Engineer: The target is a YbjN domain-containing protein from an unclassified Novosphingobium: MKKFFGRALIGAGLLLALAGPGQAQSFASQFTTDQVRRVALAGPVAPFKSAEVVTLANGNKAVVLITPGGTVVSVFGSTCAPTGCKEARFLATVNPPAGKDRQQLVDRFNEQPRWAAAYVDGSKVTLVGSLLYEGGISDANLAQYLASMAHHAARLAAGEA

The starting minibinder is: DEDEEFESILKTLLKLLKAAAKSGNKELVDEVVDALEDEIKELDEVLKTKNSDRLPIVQAIAVMAIFEVKSEQQ

Predicted structure:
């Protein structure tokens, strides 16, 4: 091994060292508005133009996220104790084009296995998702859930499943 | 202005929702939810043509509050 792979192993080892498996990751164990706001504004994966922290009537904090296209995604804590909230709910309520059957749209959306579910909400459609923080949630995981909400909400707002 | 009127109405209804929920008066909660949903519907029409930075945020707060109340009634 050493003699006929020595230079290849050194080169591969150097490349691995430069790529670095030692890159630190932080994992959230509970919902925080700071993580959501930071992730929503930082990355190309979750393309939000604004993230506003708001205080709800019950005193809990939420983040209202808005895409450049005007899609609104809300994130708030659930399963809360004095020490914090162990879950987050992701919510988007959209108004599909007139002439689109809301129940048919929702049924088509829900026929595919998805992390989030849609339902008819009066004349509108509401998309809901939940994220359990127990076990740790990285910024990368959160970015994917935020991007998924924005993508699906924008498609539903356009009348597409 | 018009944005401030919508914001004031929604914030007032959200305060009433909190009080109704705390009281345990289910009928009052339902009435306030209906009023909030009516205001949200009016905002939908306004936002079709109006570019507002504030109204979508206040509307989202109302939507979250209604969602929480409906979840607790199940």
């Amino acid at each position: 091994m050493k003699k006929f792979f020595g230079r290849a192993l050194i080169g591969a080892g150097l490349l691995l060292a430069l790529a670095g498996p030692g890159q630190a990751q932080s994992f959230a164990s509970q919902f925080t508005t700071d993580q959501v706001r930071r992730v929503a504004l930082a990355g190309p994966v979750a393309p939000f133009k604004s993230a506003e922290v708001v205080t709800l009537a019950n005193g809990n904090k939420a983040v209202v996220l808005i895409t450049p296209g005007g899609t609104v995604v809300s994130v708030f804590g659930s399963t809360c104790a004095p020490t914090g909230c162990k879950e987050a709910r992701f919510l988007a309520t959209v108004n599909p084009p007139a002439g689109k059957d809301r129940q048919q749209l929702v049924d088509r959306f829900n026929e595919q296995p998805r992390w989030a579910a849609a339902y008819v909400d009066g004349s509108k459609v509401t998309l809901v998702g939940s994220l359990l923080y127990e076990g740790g949630i990285s910024d990368a995981n959160l970015a994917q859930y935020l991007a998924s909400m924005a993508h699906h909400a924008a498609r539903l707002a356009a009348g597409e499943a | 202005d018009e944005d401030e009127e919508f914001e004031s109405i929604l914030k007032t209804l959200l305060k009433l929702l909190k009080a109704a929920a705390k009281s345990g008066n289910k009928e009052l909660v339902d009435e306030v939810v209906d009023a909030l949903e009516d205001e949200i519907k009016e905002l939908d029409e306004v936002l079709k043509t109006k570019n507002s930075d504030r109204l979508p945020i206040v509307q989202a707060i109302a939507v979250m509050a209604i969602f929480e109340v409906k979840s607790e009634q199940q």

Analyst: All structures and binding effects here are computed predictions, not experimental measurements.

Engineer: We begin with K18P, I61M, M64E and E68Q in the binder. K18 hydrogen-bonds to the target's A57 backbone, while I61 meets its V54, M64 its L56, A62, S74 and F76, and E68 its F76. What happens?

Analyst: Computed binding drops sharply, so the start remains the running best. P18 trades the hydrogen bond for simple contact, M61 keeps V54, and Q68 only grazes the target. E64 puts a charge against the target's L56, F76 and L91, a plausible cost, though proline may also disrupt helix 1.

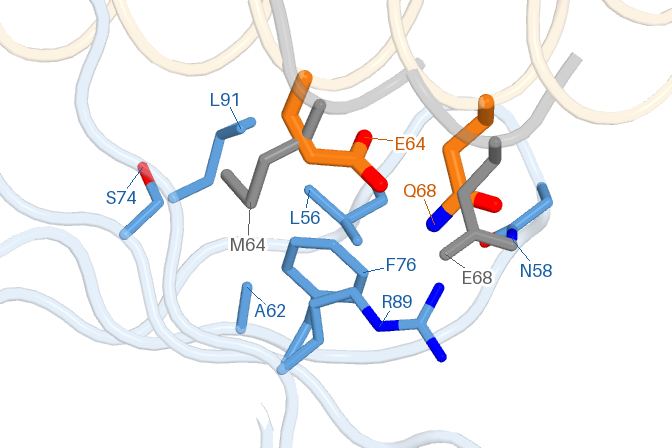
M64E and E68Q near the target's L56, F76 and L91, with old side chains gray, new ones orange and target residues blue. Only one of the repeated predictions is pictured each time, with dashes for its possible hydrogen bonds; the text counts only contacts that most of the models share.

Engineer: What about P56W and E68Y, in helix 3? P56 brushes the target's I66 and V72, and E68 touches its F76.

Analyst: The pair scores far below the start. W56 covers the target's I66, G70 and V72, while Y68 meets L56 and F76 and hydrogen-bonds to N60 and the G77 backbone. These added contacts don't explain the loss.

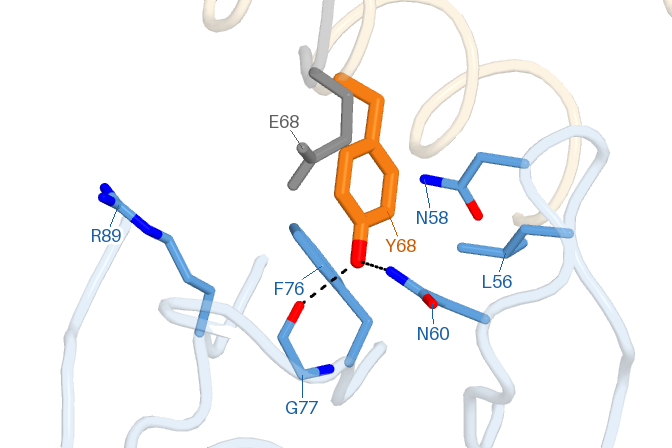
E68Y beside the target's L56, N60, F76 and G77.

Engineer: Next come L14Y, I57A, M64A and F67E. L14 has no lasting contact. I57 meets the target's E52 and V64, M64 the patch around its L56, and F67 its F76, R89, L91 and V128.

Analyst: This is expected to reduce affinity greatly, and the binder has no reliable placement. Shrinking or charging those helix 3 side chains probably removes much of the nonpolar surface facing the target's strands.

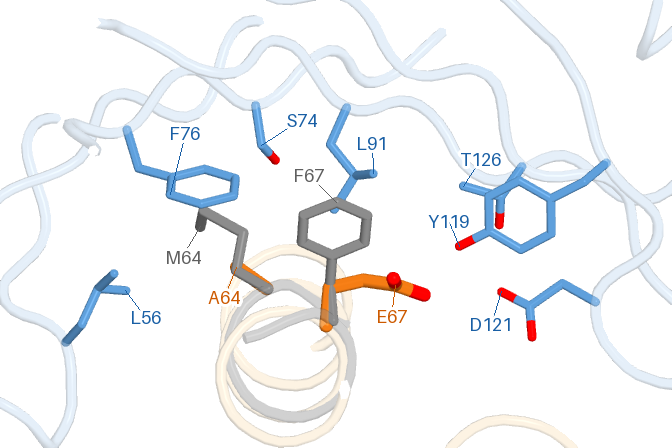
M64A and F67E laid onto the earlier design's pose, near the target's L56, F76 and L91.

Engineer: And M64I with S71E? M64 lies on the target's L56, A62, S74 and F76, while S71 has no stable partner.

Analyst: Computed binding goes up, making this the running best. I64 keeps the target's L56, S74 and F76, and E71 forms a salt bridge with its R89. The new charge pair may help, as may the less flexible isoleucine, but their effects aren't separated.

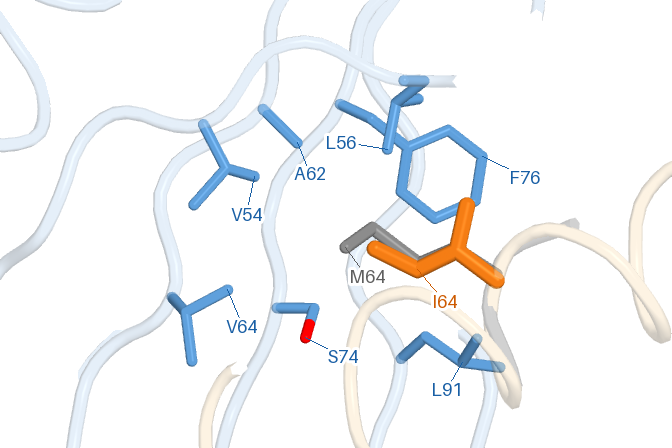
M64I against the target's L56, S74 and F76.

Engineer: On that design, take I40M, Q59A, I61T and E71W. I40 and Q59 skim the target's K124, I61 rests on its V54, and E71 pairs with its R89.

Analyst: The variant falls far below the running best in predicted binding. M40 still skims K124, A59 loses touch, T61 only grazes V54, and W71 just reaches the target's Y119. Thinner nonpolar contact and the lost E71 bridge may both matter, even though the binder's E72 takes over R89.

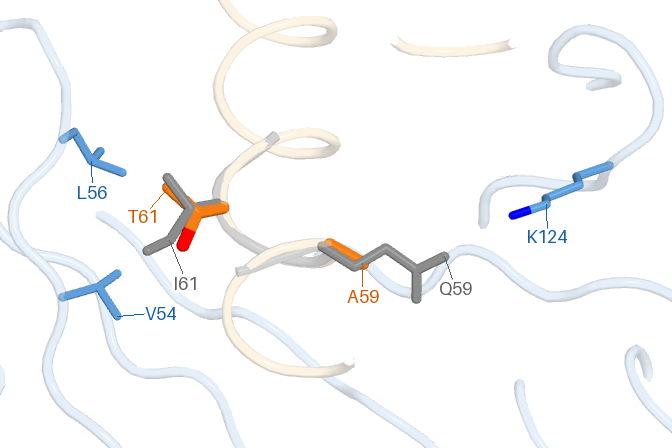
I61T and Q59A with the target's V54, L56 and K124.

Engineer: How about E37R, D44N, I61H and E68Y? E37 sits near the target's like-charged D121, and D44 bridges to its K124. I61 touches its V54, while E68 touches its F76 and hydrogen-bonds to its N58.

Analyst: Predicted affinity drops steeply, leaving the binding arrangement uncertain. Removing D44's charge and setting a polar histidine by V54 could outweigh any relief of repulsion at position 37.

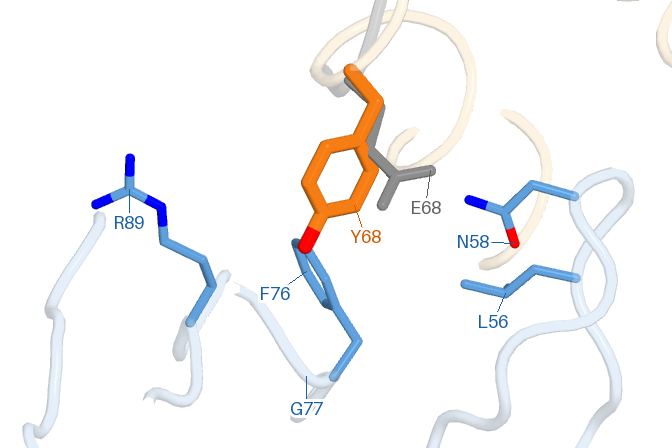
E68Y laid onto the earlier design's pose, near the target's N58 and F76.

Engineer: This step has D44E, P56F, I57K and F67I. D44 pairs with the target's K124, P56 brushes its I66 and V72, I57 meets its E52 and V64, and F67 covers its F76, L91 and V128.

Analyst: It scores well below the running best, with no dependable docking. Lysine may suit the target's V64 poorly, and isoleucine may not fill the space F67's ring occupies.

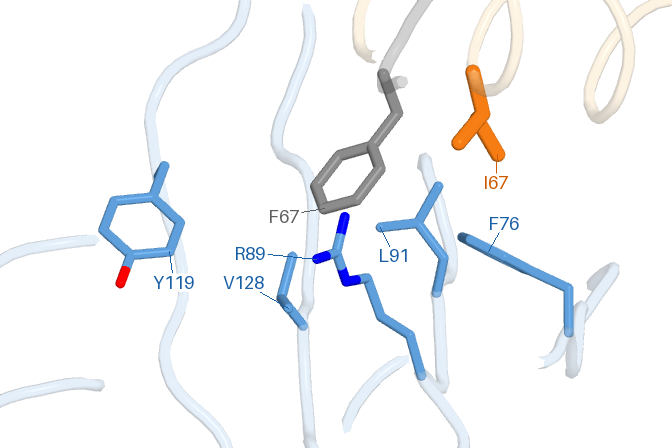
F67I near the target's F76, L91 and V128.

Engineer: What of K18H, A21T, I57V and V63F? K18 grazes the target's A57, A21 has no partner, I57 meets its E52 and V64, and V63 just reaches its L91 and T93.

Analyst: Together they are expected to enhance affinity, and all carry forward into the running best. H18 lies against the target's A57 and N58, V57 keeps V64, and F63 settles on T93 and K124. T21 stays free. The rings plausibly fill out loose contacts, though no edit is isolated.

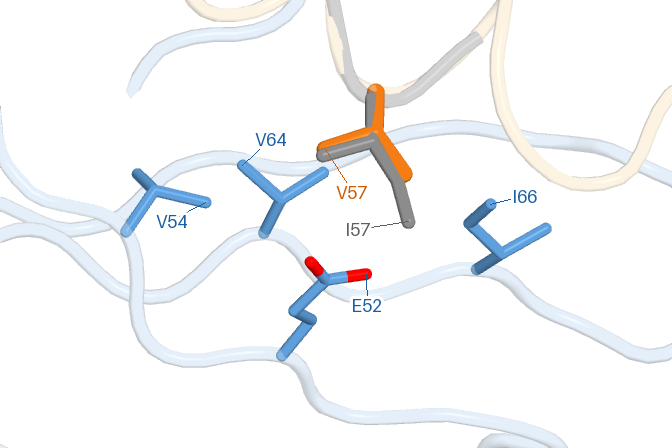
I57V beside the target's E52 and V64.

Engineer: Now K11Q and K41A, at binder positions without lasting target contact?

Analyst: Computed binding hardly moves, and neither edit is kept. The replacements also stay clear of the target, which probably explains the indifference.

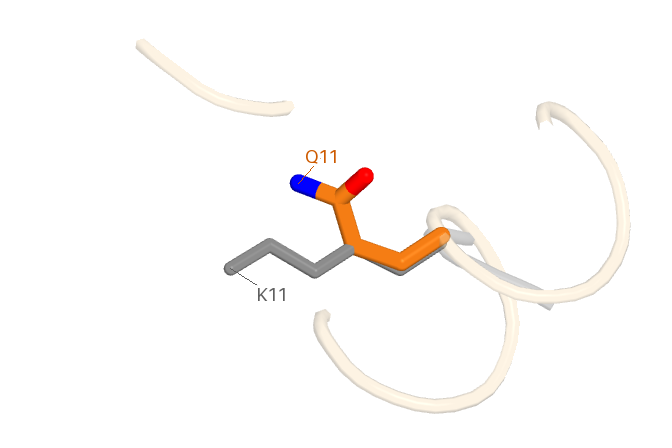
K11Q, with no target residue close enough to draw.

Engineer: Consider A60Y and I64F. A60 touches the target's V64, and I64 its L56, S74 and F76.

Analyst: Computed binding goes down heavily, and no trustworthy pose emerges. Helix 3 appears to lie close to the strands here, so one or both rings may lack room.

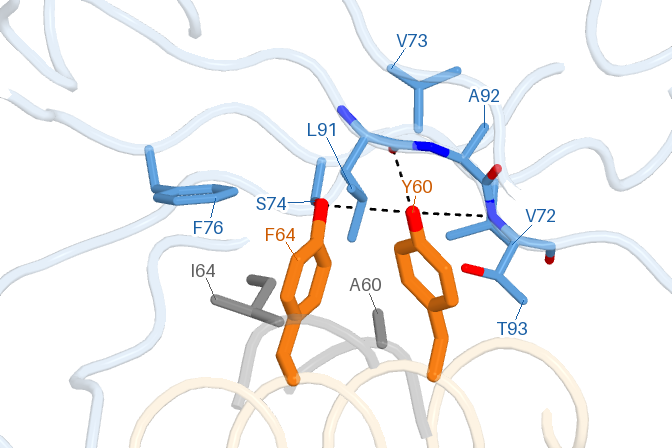
A60Y and I64F near the target's V72, S74, F76 and L91.

Engineer: What follows from D44S, F63Y, I64M and E71Y? D44 and E71 bridge to the target's K124 and R89. F63 meets its T93 and K124, and I64 its L56, S74 and F76.

Analyst: A large loss of affinity is predicted. S44 and Y63 hydrogen-bond to K124, M64 regains the target's A62, and Y71 leans on its Y119. Both salt bridges are gone, however, and neutral contacts may be poor substitutes.

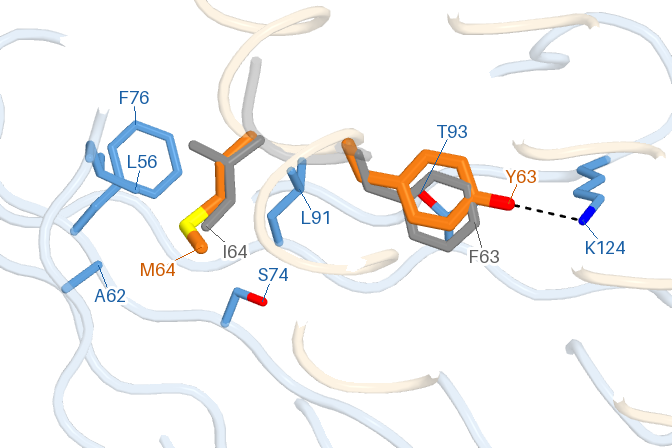
I64M and F63Y with the target's L56, A62, F76, T93 and K124.

Engineer: Then F67T, E68S, K70L and E71K? F67 covers the target's F76, L91 and V128, and E68 touches its F76. K70 and E71 pair with its D121 and R89.

Analyst: These score far below the running best, without a credible placement. Likely causes are the missing ring, the lost charge opposite D121, and a lysine that would repel R89.

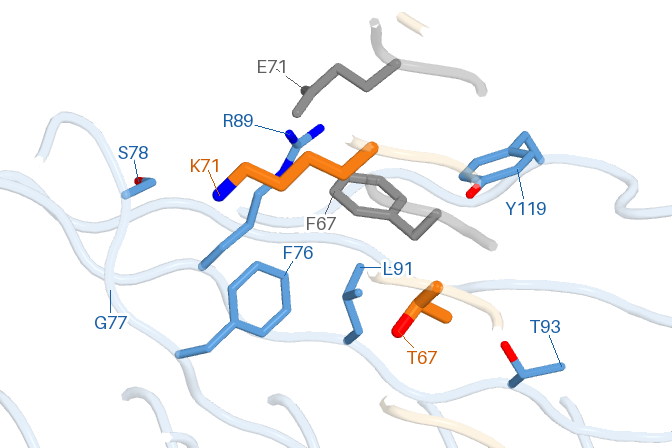
F67T and E71K near the target's F76, R89 and L91.

Engineer: How do D53K and K70R fare? D53 sits in a binder loop without a steady partner, and K70 bridges to the target's D121.

Analyst: Predicted affinity is essentially unchanged, so the running best stands. K53 stays free and R70 keeps the bridge, suggesting that either positive side chain serves.

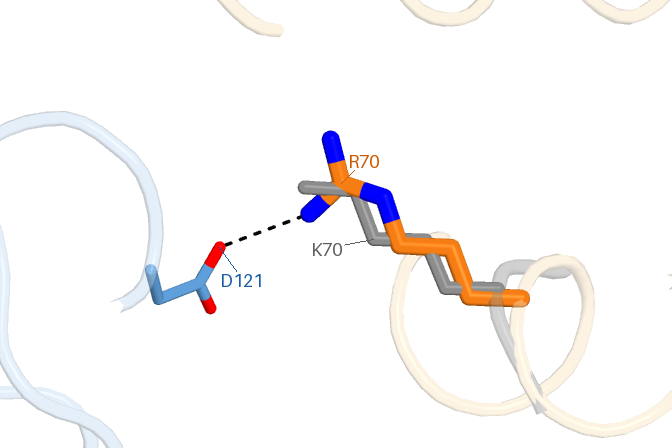
K70R with the target's D121.

Engineer: Take I40E, D44P, P56V and I61M. I40 skims the target's K124 and D44 pairs with it. P56 brushes its I66 and V72, and I61 rests on its V54.

Analyst: Computed binding falls a long way. V56 sits more fully on I66 and V72, and M61 keeps V54, but E40 and P44 hold nothing. The binder's E37 picks up K124, while its R54 loses a bridge to the target's E52. Proline may distort helix 2 and shift the fit.

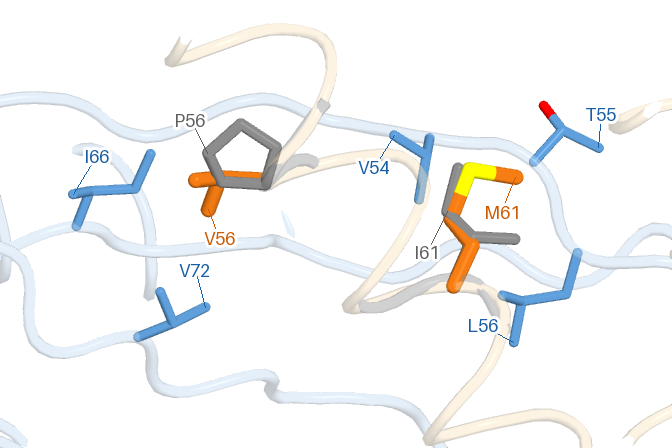
P56V and I61M with the target's V54, I66 and V72.

Engineer: And A35G with D53K, where neither binder residue has a regular target contact?

Analyst: The design scores about level with the running best and isn't adopted. Neither replacement engages the target, consistent with both positions lying outside the interface.

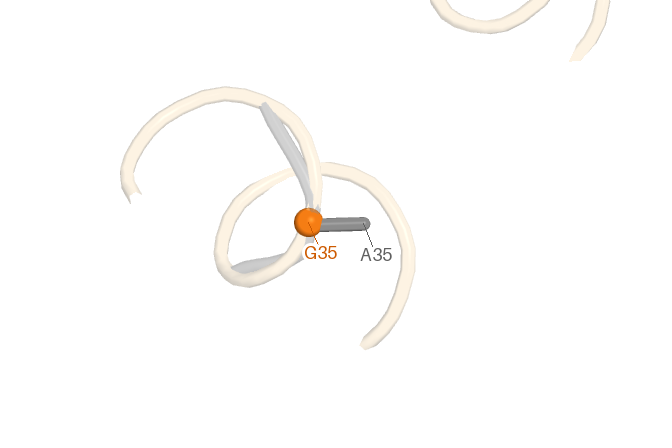
A35G, with no target residue near enough to show.

Engineer: What about H18I, D44W, I61F and F63M? H18 meets the target's A57 and N58, D44 its K124, I61 its V54, and F63 its T93 and K124.

Analyst: They are expected to reduce affinity severely, and the pose is unresolved. Tryptophan cannot replace the salt bridge, and phenylalanine may crowd V54, but the cause can't be pinned on one edit.

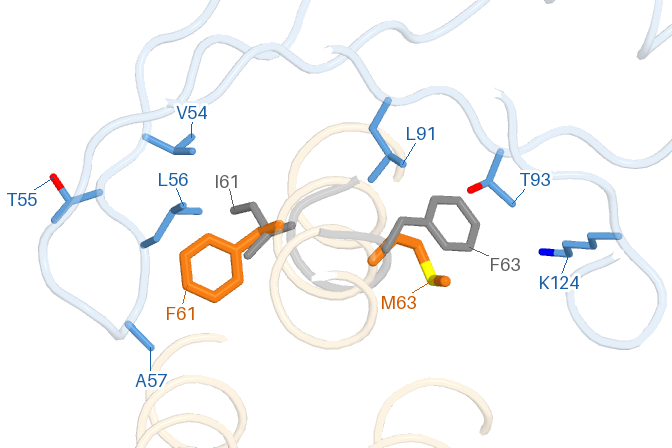
I61F and F63M near the target's V54, T93 and K124.

Engineer: Which design is best overall?

Analyst: The one carrying K18H, A21T, I57V, V63F, M64I and S71E. It scores far above the start, with a confidently predicted interface: DEDEEFESILKTLLKLLHAATKSGNKELVDEVVDALEDEIKELDEVLKTKNSDRLPVVQAIAFIAIFEVKEEQQ

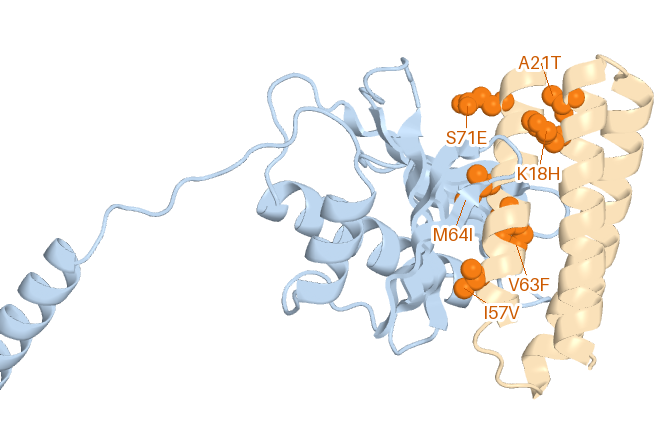
The whole final complex, with the target pale blue, the binder pale orange and side chains differing from the start as orange spheres.

Engineer: So what does this target want from a binder?

Analyst: The predictions favor a nonpolar face of helix 3 laid across the target's strands. That means valine at binder position 57 and a small alanine at 60 against the target's V64, isoleucine at 61 on its V54, and isoleucine at 64 on its L56, S74 and F76. Phenylalanines fit at 63, by the target's T93 and K124, and at 67, by its F76, L91 and V128. At the edge, the binder's H18 meets the target's A57 loop.

Around that face, they favor complementary charges: the binder's D44, R54, K70 or R70, and E71 opposite the target's K124, E52, D121 and R89, respectively.

They disfavor charged or polar replacements within the nonpolar face, rings at binder positions 60 and 64 together, tyrosine at 68, new prolines in helices and removal of those charge pairs. Since edits come in groups, these are patterns rather than isolated effects, and extra contacts alone don't ensure stronger predicted binding.